# Reading a nanobody interface on an Hpt domain

The target is an Hpt domain-containing protein from the Bacteroidota/Chlorobiota group. Its site is a helical surface of hydrophobic side chains mixed with polar and charged ones.

Target sequence: MSNPSSIPYRLPDTLPTDPVLADLLPLFTQQWLSDLHDAHSLFVTKSDPEALYRLGHTIKGSFAQFGFTHLAPLGKDIMECSKSGDWEGAQVLLKHLEDLLGELQKRL

Starting nanobody: QVQLVESGGALVQPGGSLRLSCAASGFVLLTANLRWYRQAPGKEREWVAGMRSDSGYTSYEDSVKGRFTISRDDARNTVYLQMNSLKPEDTAVYYCNVRFLREYWGQGTQVTVSS

Predicted complex (target, then binder):
Amino acid sequence: MSNPSSIPYRLPDTLPTDPVLADLLPLFTQQWLSDLHDAHSLFVTKSDPEALYRLGHTIKGSFAQFGFTHLAPLGKDIMECSKSGDWEGAQVLLKHLEDLLGELQKRL
Amino acid sequence: QVQLVESGGALVQPGGSLRLSCAASGFVLLTANLRWYRQAPGKEREWVAGMRSDSGYTSYEDSVKGRFTISRDDARNTVYLQMNSLKPEDTAVYYCNVRFLREYWGQGTQVTVSS
Repeated sequence: MSNPSSIPYRLPDTLPTDPVLADLLPLFTQQWLSDLHDAHSLFVTKSDPEALYRLGHTIKGSFAQFGFTHLAPLGKDIMECSKSGDWEGAQVLLKHLEDLLGELQKRL
Repeated sequence: QVQLVESGGALVQPGGSLRLSCAASGFVLLTANLRWYRQAPGKEREWVAGMRSDSGYTSYEDSVKGRFTISRDDARNTVYLQMNSLKPEDTAVYYCNVRFLREYWGQGTQVTVSS
């Protein structure tokens, strides 16, 4: 039985093999890193629960389309932060995503 | 630097067909909500068609339902609007719109339906 040392938010061991997804992945990663820079403005400045919920939903959906199923829980947890008004928790999760995407970018 | 470039607008007779294209650069369309809007002279810009990012679900303004079809080619990072059975009231500048975390607009392409 494998050691469950990994946390639920992690990159897959293998990247997508579908040629369309593989070709889009560098642009997708750059786009997300850029958008995460702007995410502070989108939810912190406005304190908008609906925007935070949409952000979490977008994370869950868009990474799932690339086969990054271990990032779906991160998006789901941000959606929960929106429901509970946990802005600090959302910021921690977004920083974690940014760190993971930085790691991904190095592999591309 | 996101760019959306519409093309395919033309002068066409009533009953004719056109296909509009919107090619995206600097942005991945696969994961974005995709929309077409149009603006006739002296009128407000109005929503025409949309495709949701999460499901690919398409929706249409009532006056174009059954005549217009939105579609996407992920390999070309391009969204299309197929317009059939065109009428003079479809005359407008058509705009591509994409929304991920932010909203982006193209420059528009002119469609003119006239005999």

All structures and outcomes here are computed predictions, untested by experiment. Numbering is sequential along each chain and follows no antibody scheme. Changed residues belong to the binder, and the partners they touch belong to the target. Each mutant is built from and compared with the reference, the best design so far.

## CDR3 and neighbouring loops

Problem: CDR1's Leu30 touches the target's Leu24, Gln65 and Phe66, and CDR3's Leu101 touches Trp32, Asp35 and Leu55. What do L30K and L101R do to binding?

Solution: They greatly impair predicted binding. No reliable pose emerges, probably because charges replace hydrophobic packing.

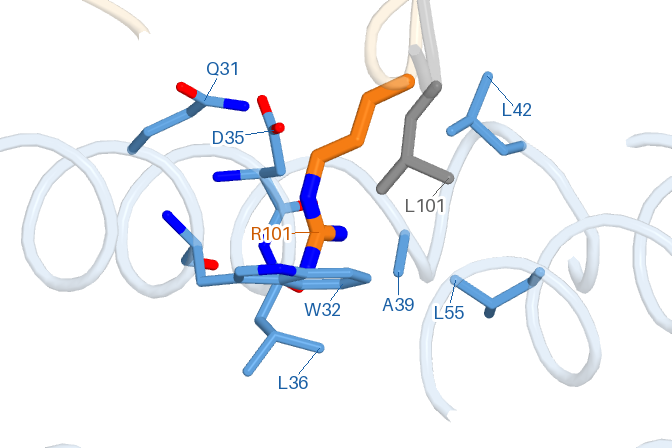
L101R on the reference pose near Trp32, Asp35 and Leu55, with the old side chain gray, the new orange and target residues blue. The close-ups each come from a single predicted structure, whose polar contacts are dashed; the discussion ignores those that don't recur across predictions.

Problem: CDR2's Asp54 grazes the target's His57, while Leu101 lies against Trp32, Asp35 and Leu55. What's the verdict on D54E with L101K?

Solution: Unfavorable: far weaker predicted binding, with no dependable pose. Lysine may suit these hydrophobic neighbours poorly, despite the nearby Asp35.

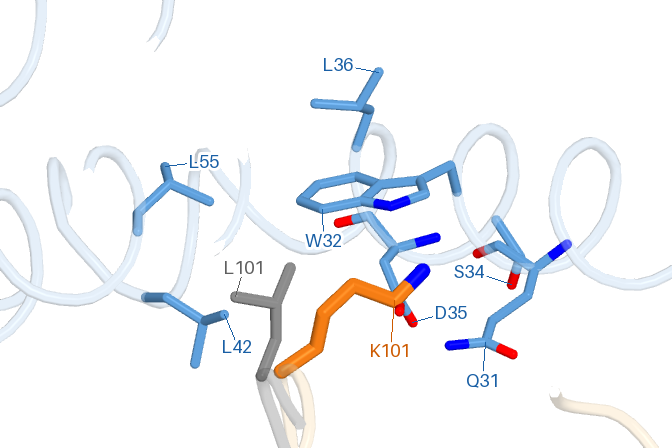
L101K on the reference pose near the target's Trp32, Asp35 and Leu55.

Problem: CDR2's Ser53 brushes the target's Gln65, and CDR3's Phe100 contacts Trp32, Thr58 and Ser62. Is binding enhanced by S53T with F100V?

Solution: No, it is predicted to diminish. Thr53 hydrogen-bonds to Gln65, and further hydrogen bonds form nearby, but Val100 reaches only Trp32. The lost packing probably outweighs these gains.

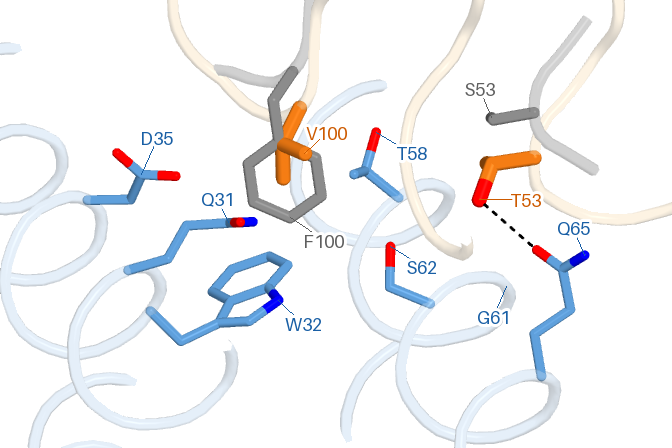
F100V and S53T with the target's Trp32, Thr58, Ser62 and Gln65.

## CDR1 and the surface around the target's Phe28

Problem: In CDR1, Gly26 skims the target's Leu27, and Thr31 rests on Phe28, Ser62 and Phe66. Are G26R and T31V harmful or helpful?

Solution: Helpful, the prediction suggests, and this mutant becomes the reference. Arg26 only brushes Leu27 and Gln30, Val31 keeps threonine's partners, and the binder's Arg102 gains a salt bridge to Asp35. Replacing a hydroxyl with a methyl plausibly suits the aromatic rings, though neither change is tested alone.

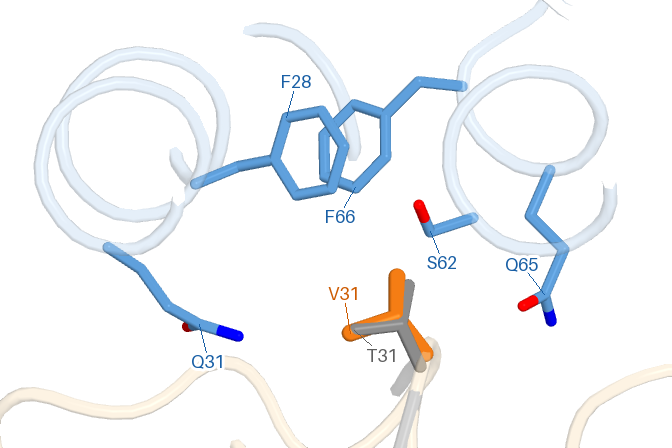
T31V with the target's Phe28, Ser62 and Phe66.

Problem: Val31 sits against the target's Phe28, Ser62 and Phe66, and Ser53 makes a backbone hydrogen bond with Gln65. What do V31E and S53L do to binding?

Solution: They severely impair modelled binding, leaving the pose uncertain. Burying glutamate against aromatic rings is a likely cost.

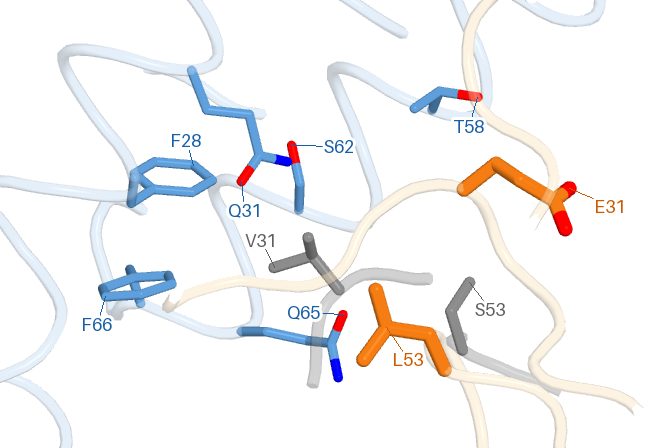
V31E and S53L on the reference pose near the target's Phe28, Gln65 and Phe66.

Problem: Leu30 contacts the target's Gln65 and Phe66, and Leu101 contacts Trp32, Asp35, Leu55 and Thr58. What's the verdict on L30R with L101D?

Solution: Unfavorable: much weaker predicted binding, without a settled pose. Both hydrophobic contacts become charged, and Asp101 may also repel Asp35.

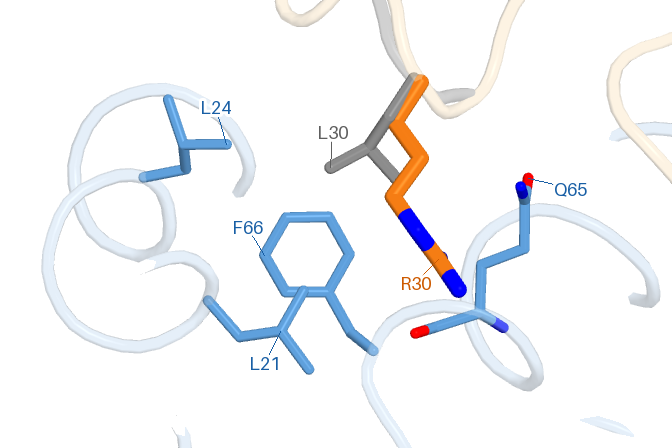
L30R on the reference pose near the target's Leu24, Gln65 and Phe66.

Problem: CDR1's Phe27 leans on the target's Gln31, and Asp54 on His57. Is binding enhanced by F27K with D54R?

Solution: No, it is predicted to fall sharply, and no trustworthy pose remains. Losing the ring may matter, but so may the charge reversal.

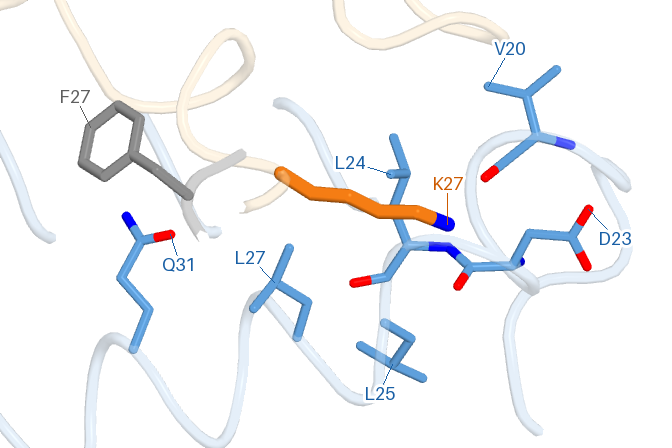
F27K on the reference pose near the target's Leu24, Leu27 and Gln31.

Problem: Phe27 touches the target's Gln31. CDR1's Val28 nestles against Leu24, Leu27 and Phe28, its backbone hydrogen-bonded to Gln31. Are F27Y and V28L harmful or helpful?

Solution: Very harmful, by prediction, with no convincing pose. Both changes add bulk, so the fit here may be tight.

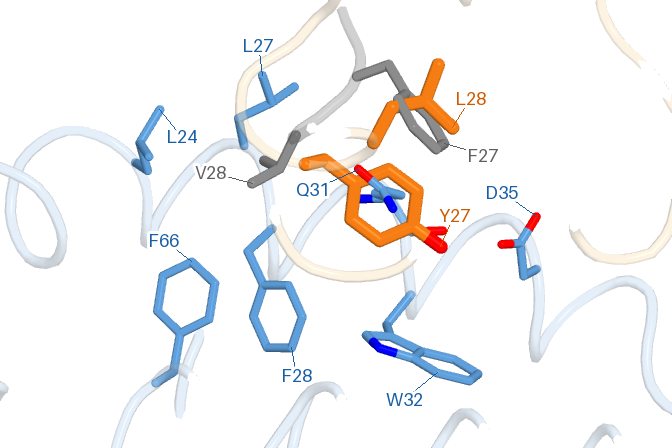
F27Y and V28L on the reference pose near the target's Leu24, Phe28 and Gln31.

## The target's Gln31 and Trp32 helix

Problem: In CDR3, Leu101 contacts the target's Trp32, Asp35, Leu55 and Thr58, and Arg102 forms salt bridges with Asp35 and Asp38. What do L101V and R102H do to binding?

Solution: They enhance predicted binding, and both enter the reference. Val101 retains Trp32 and Asp35, while His102 hydrogen-bonds to Asp38. The reduced contacts do not explain the gain, but the salt bridges appear dispensable.

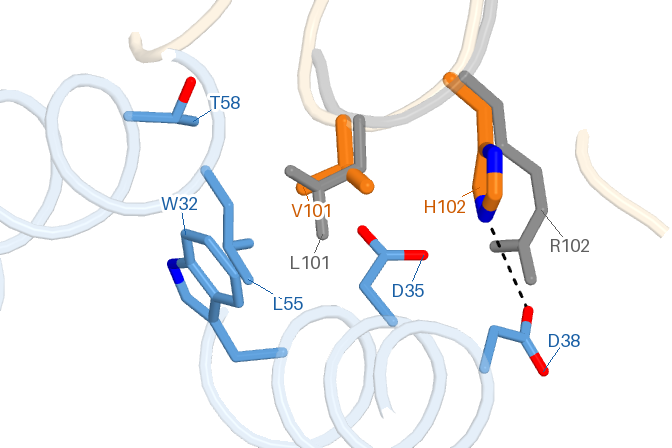
L101V and R102H with the target's Trp32, Asp35 and Asp38.

Problem: Phe27 meets the target's Gln31, while Leu30 touches Leu24 and Gln65. What's the verdict on F27D with L30M?

Solution: Unfavorable: far weaker predicted binding, in a different pose. Asp27 now touches Val20, and Met30 has no stable partner. Trading a ring for a charge may unseat the loop.

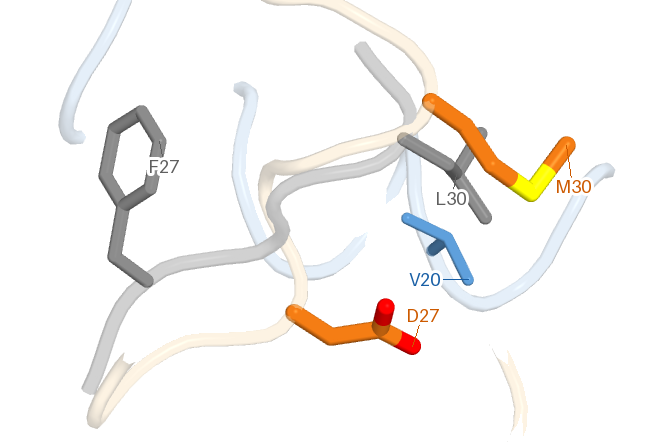
F27D and L30M with the target's Val20, the old binder laid onto the new pose.

Problem: Arg26 grazes the target's Leu27, and Phe100 spans Gln31, Trp32, Thr58 and Ser62. Is binding enhanced by R26G with F100R?

Solution: No, modelled binding is greatly diminished. Gly26 still grazes Leu27. Arg100 gains a salt bridge to Asp35 but leaves Thr58 and Ser62, and the binder's Leu30 loses Leu24. The charge pair seems a poor substitute for the ring's packing.

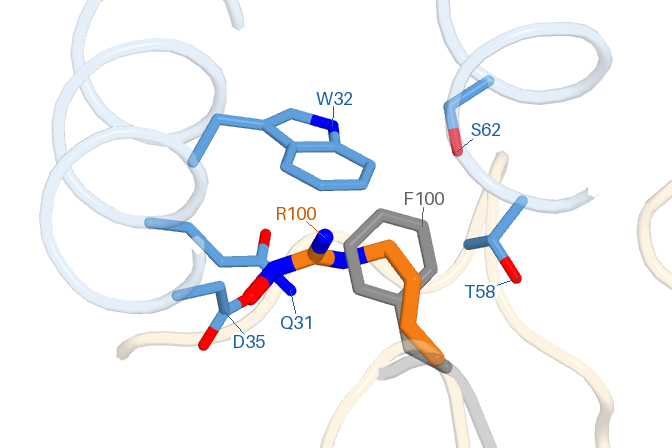
F100R with the target's Trp32, Asp35, Thr58 and Ser62.

Problem: Phe100 contacts the target's Gln31, Trp32, Thr58 and Ser62, and His102 hydrogen-bonds to Asp38. Are F100W and H102Y harmful or helpful?

Solution: Harmful, according to the prediction. Trp100 loses Ser62, Tyr102 trades the hydrogen bond for packing against Asp35, and Val101 shifts from Asp35 to Thr58. The larger rings may displace CDR3.

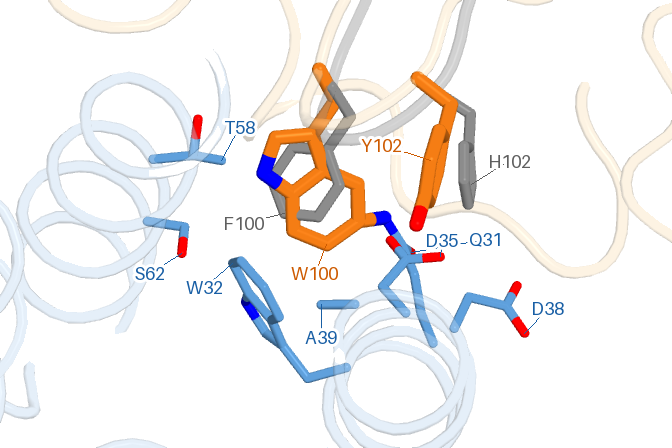
F100W and H102Y with the target's Trp32, Asp35, Asp38 and Ser62.

## CDR1 and the target's Leu24 and Phe66

Problem: Val31 contacts the target's Phe28, Ser62 and Phe66, and Ser53 has a backbone hydrogen bond with Gln65. What do V31L and S53V do to binding?

Solution: They strongly impair predicted binding. Leu31 keeps the same partners, but Val53 loses the hydrogen bond. That loss or crowding by leucine could be responsible.

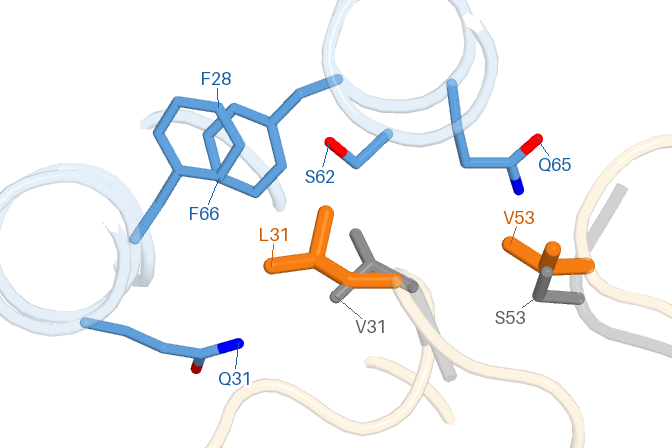
V31L and S53V with the target's Phe28, Gln65 and Phe66.

Problem: Val28 fits against the target's Leu24, Leu27 and Phe28, and His102 hydrogen-bonds to Asp38. What's the verdict on V28F with H102Y?

Solution: Unfavorable: much weaker predicted binding and no reliable pose. The earlier Tyr102 mutant kept a pose, so an oversized Phe28 on the binder is the likelier cause.

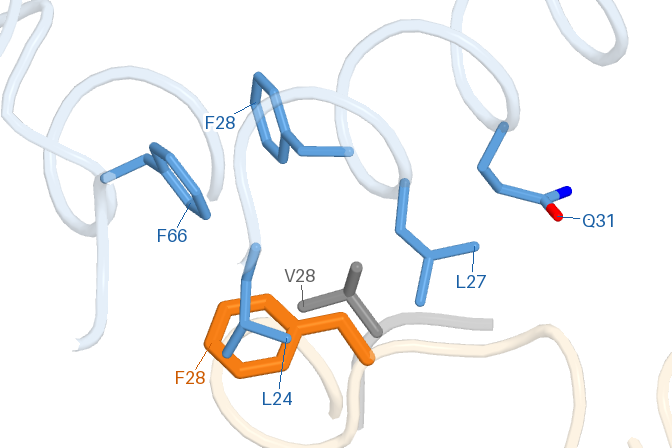
V28F with the target's Leu24, Leu27 and Phe28.

Problem: Leu30 touches the target's Leu24 and Gln65, while CDR3's Arg99 has no lasting partner. Is binding enhanced by L30M with R99E?

Solution: No, predicted binding is essentially unaltered, and the reference stays. Met30 reaches Leu21, Leu24 and Phe66, while Glu99 makes no stable contact. Methionine seems tolerated, pointing to F27D as the earlier pose's disruptor.

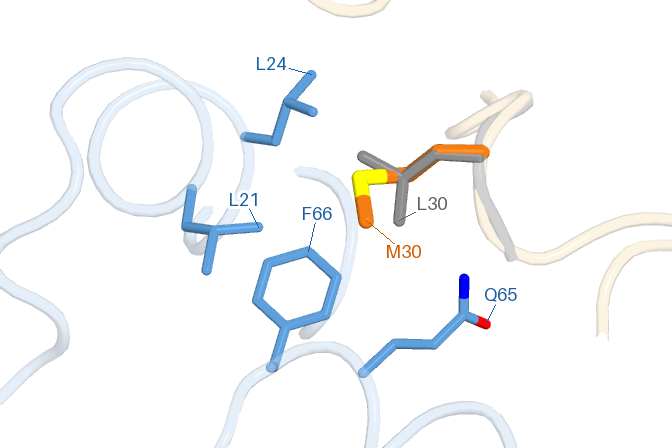
L30M with the target's Leu21, Leu24 and Phe66.

Problem: Val28 lies against the target's Leu24, Leu27 and Phe28, and Arg99 lacks a steady partner. Are V28L and R99Y harmful or helpful?

Solution: Very harmful, the prediction indicates. Leu28 keeps its partners and adds Phe66, while Tyr99 only brushes Arg54. The contacts do not explain the drop, though every mutant enlarging binder position 28 fares badly.

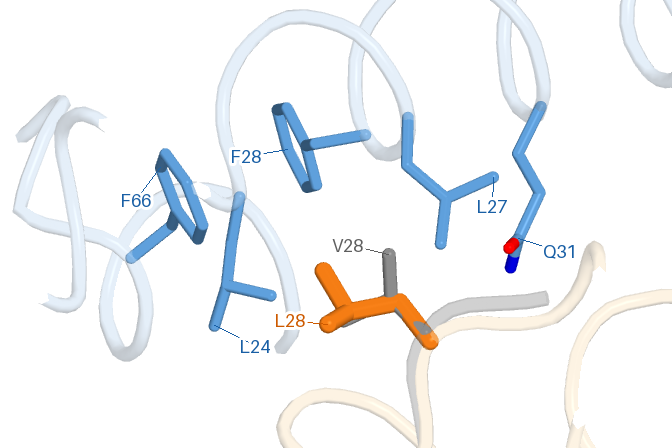
V28L with the target's Leu24, Leu27, Phe28 and Phe66.

Problem: CDR1's Leu29 has no stable target contact, and Leu30 touches Leu24 and Gln65. What do L29V and L30M do to binding?

Solution: They enhance predicted binding, giving a new reference. Met30 contacts Leu21, Gln65 and Phe66 and keeps the backbone hydrogen bond to Gln65. Val29 has no steady partner but may shape the loop, since L30M brings no net gain alongside R99E.

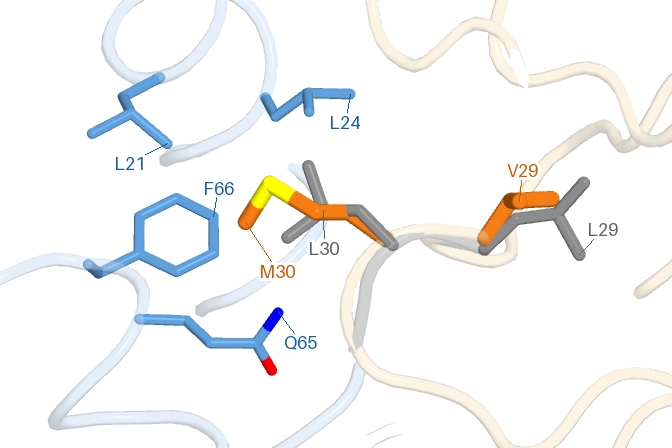
L30M and L29V with the target's Leu21, Gln65 and Phe66.

## What the target wants

The best design carries G26R, L29V, L30M, T31V, L101V and R102H. Its interface is modelled with confidence, and it is predicted to bind far better than the start.

Final sequence: QVQLVESGGALVQPGGSLRLSCAASRFVVMVANLRWYRQAPGKEREWVAGMRSDSGYTSYEDSVKGRFTISRDDARNTVYLQMNSLKPEDTAVYYCNVRFVHEYWGQGTQVTVSS

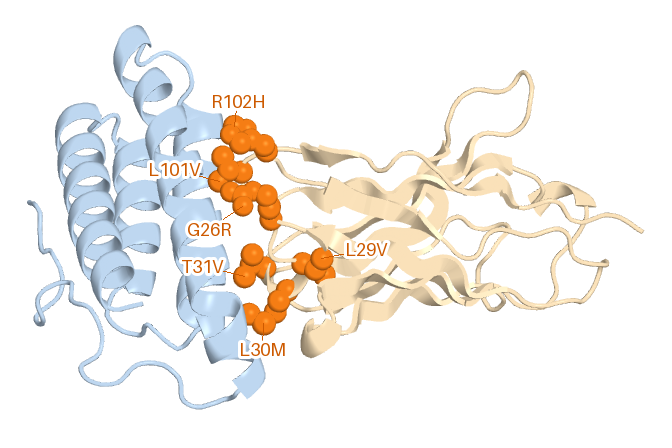
The final complex, with the target pale blue, the binder pale orange and side chains differing from the start as orange spheres.

In CDR1, the predictions favor compact valines at binder positions 28 and 31 against the target's Phe28, and methionine or leucine at 30. Backbone hydrogen bonds tie this loop to the target's Gln31 and Gln65. In CDR3, they favor phenylalanine at 100 and a small hydrophobic residue at 101, both against Trp32, with histidine at 102 hydrogen-bonding to Asp38.

They disfavor charges at binder positions 27, 30, 31, 100 and 101, extra bulk at 28 or 31, and replacing Ser53. Because every mutant pairs changes, these preferences remain inferences.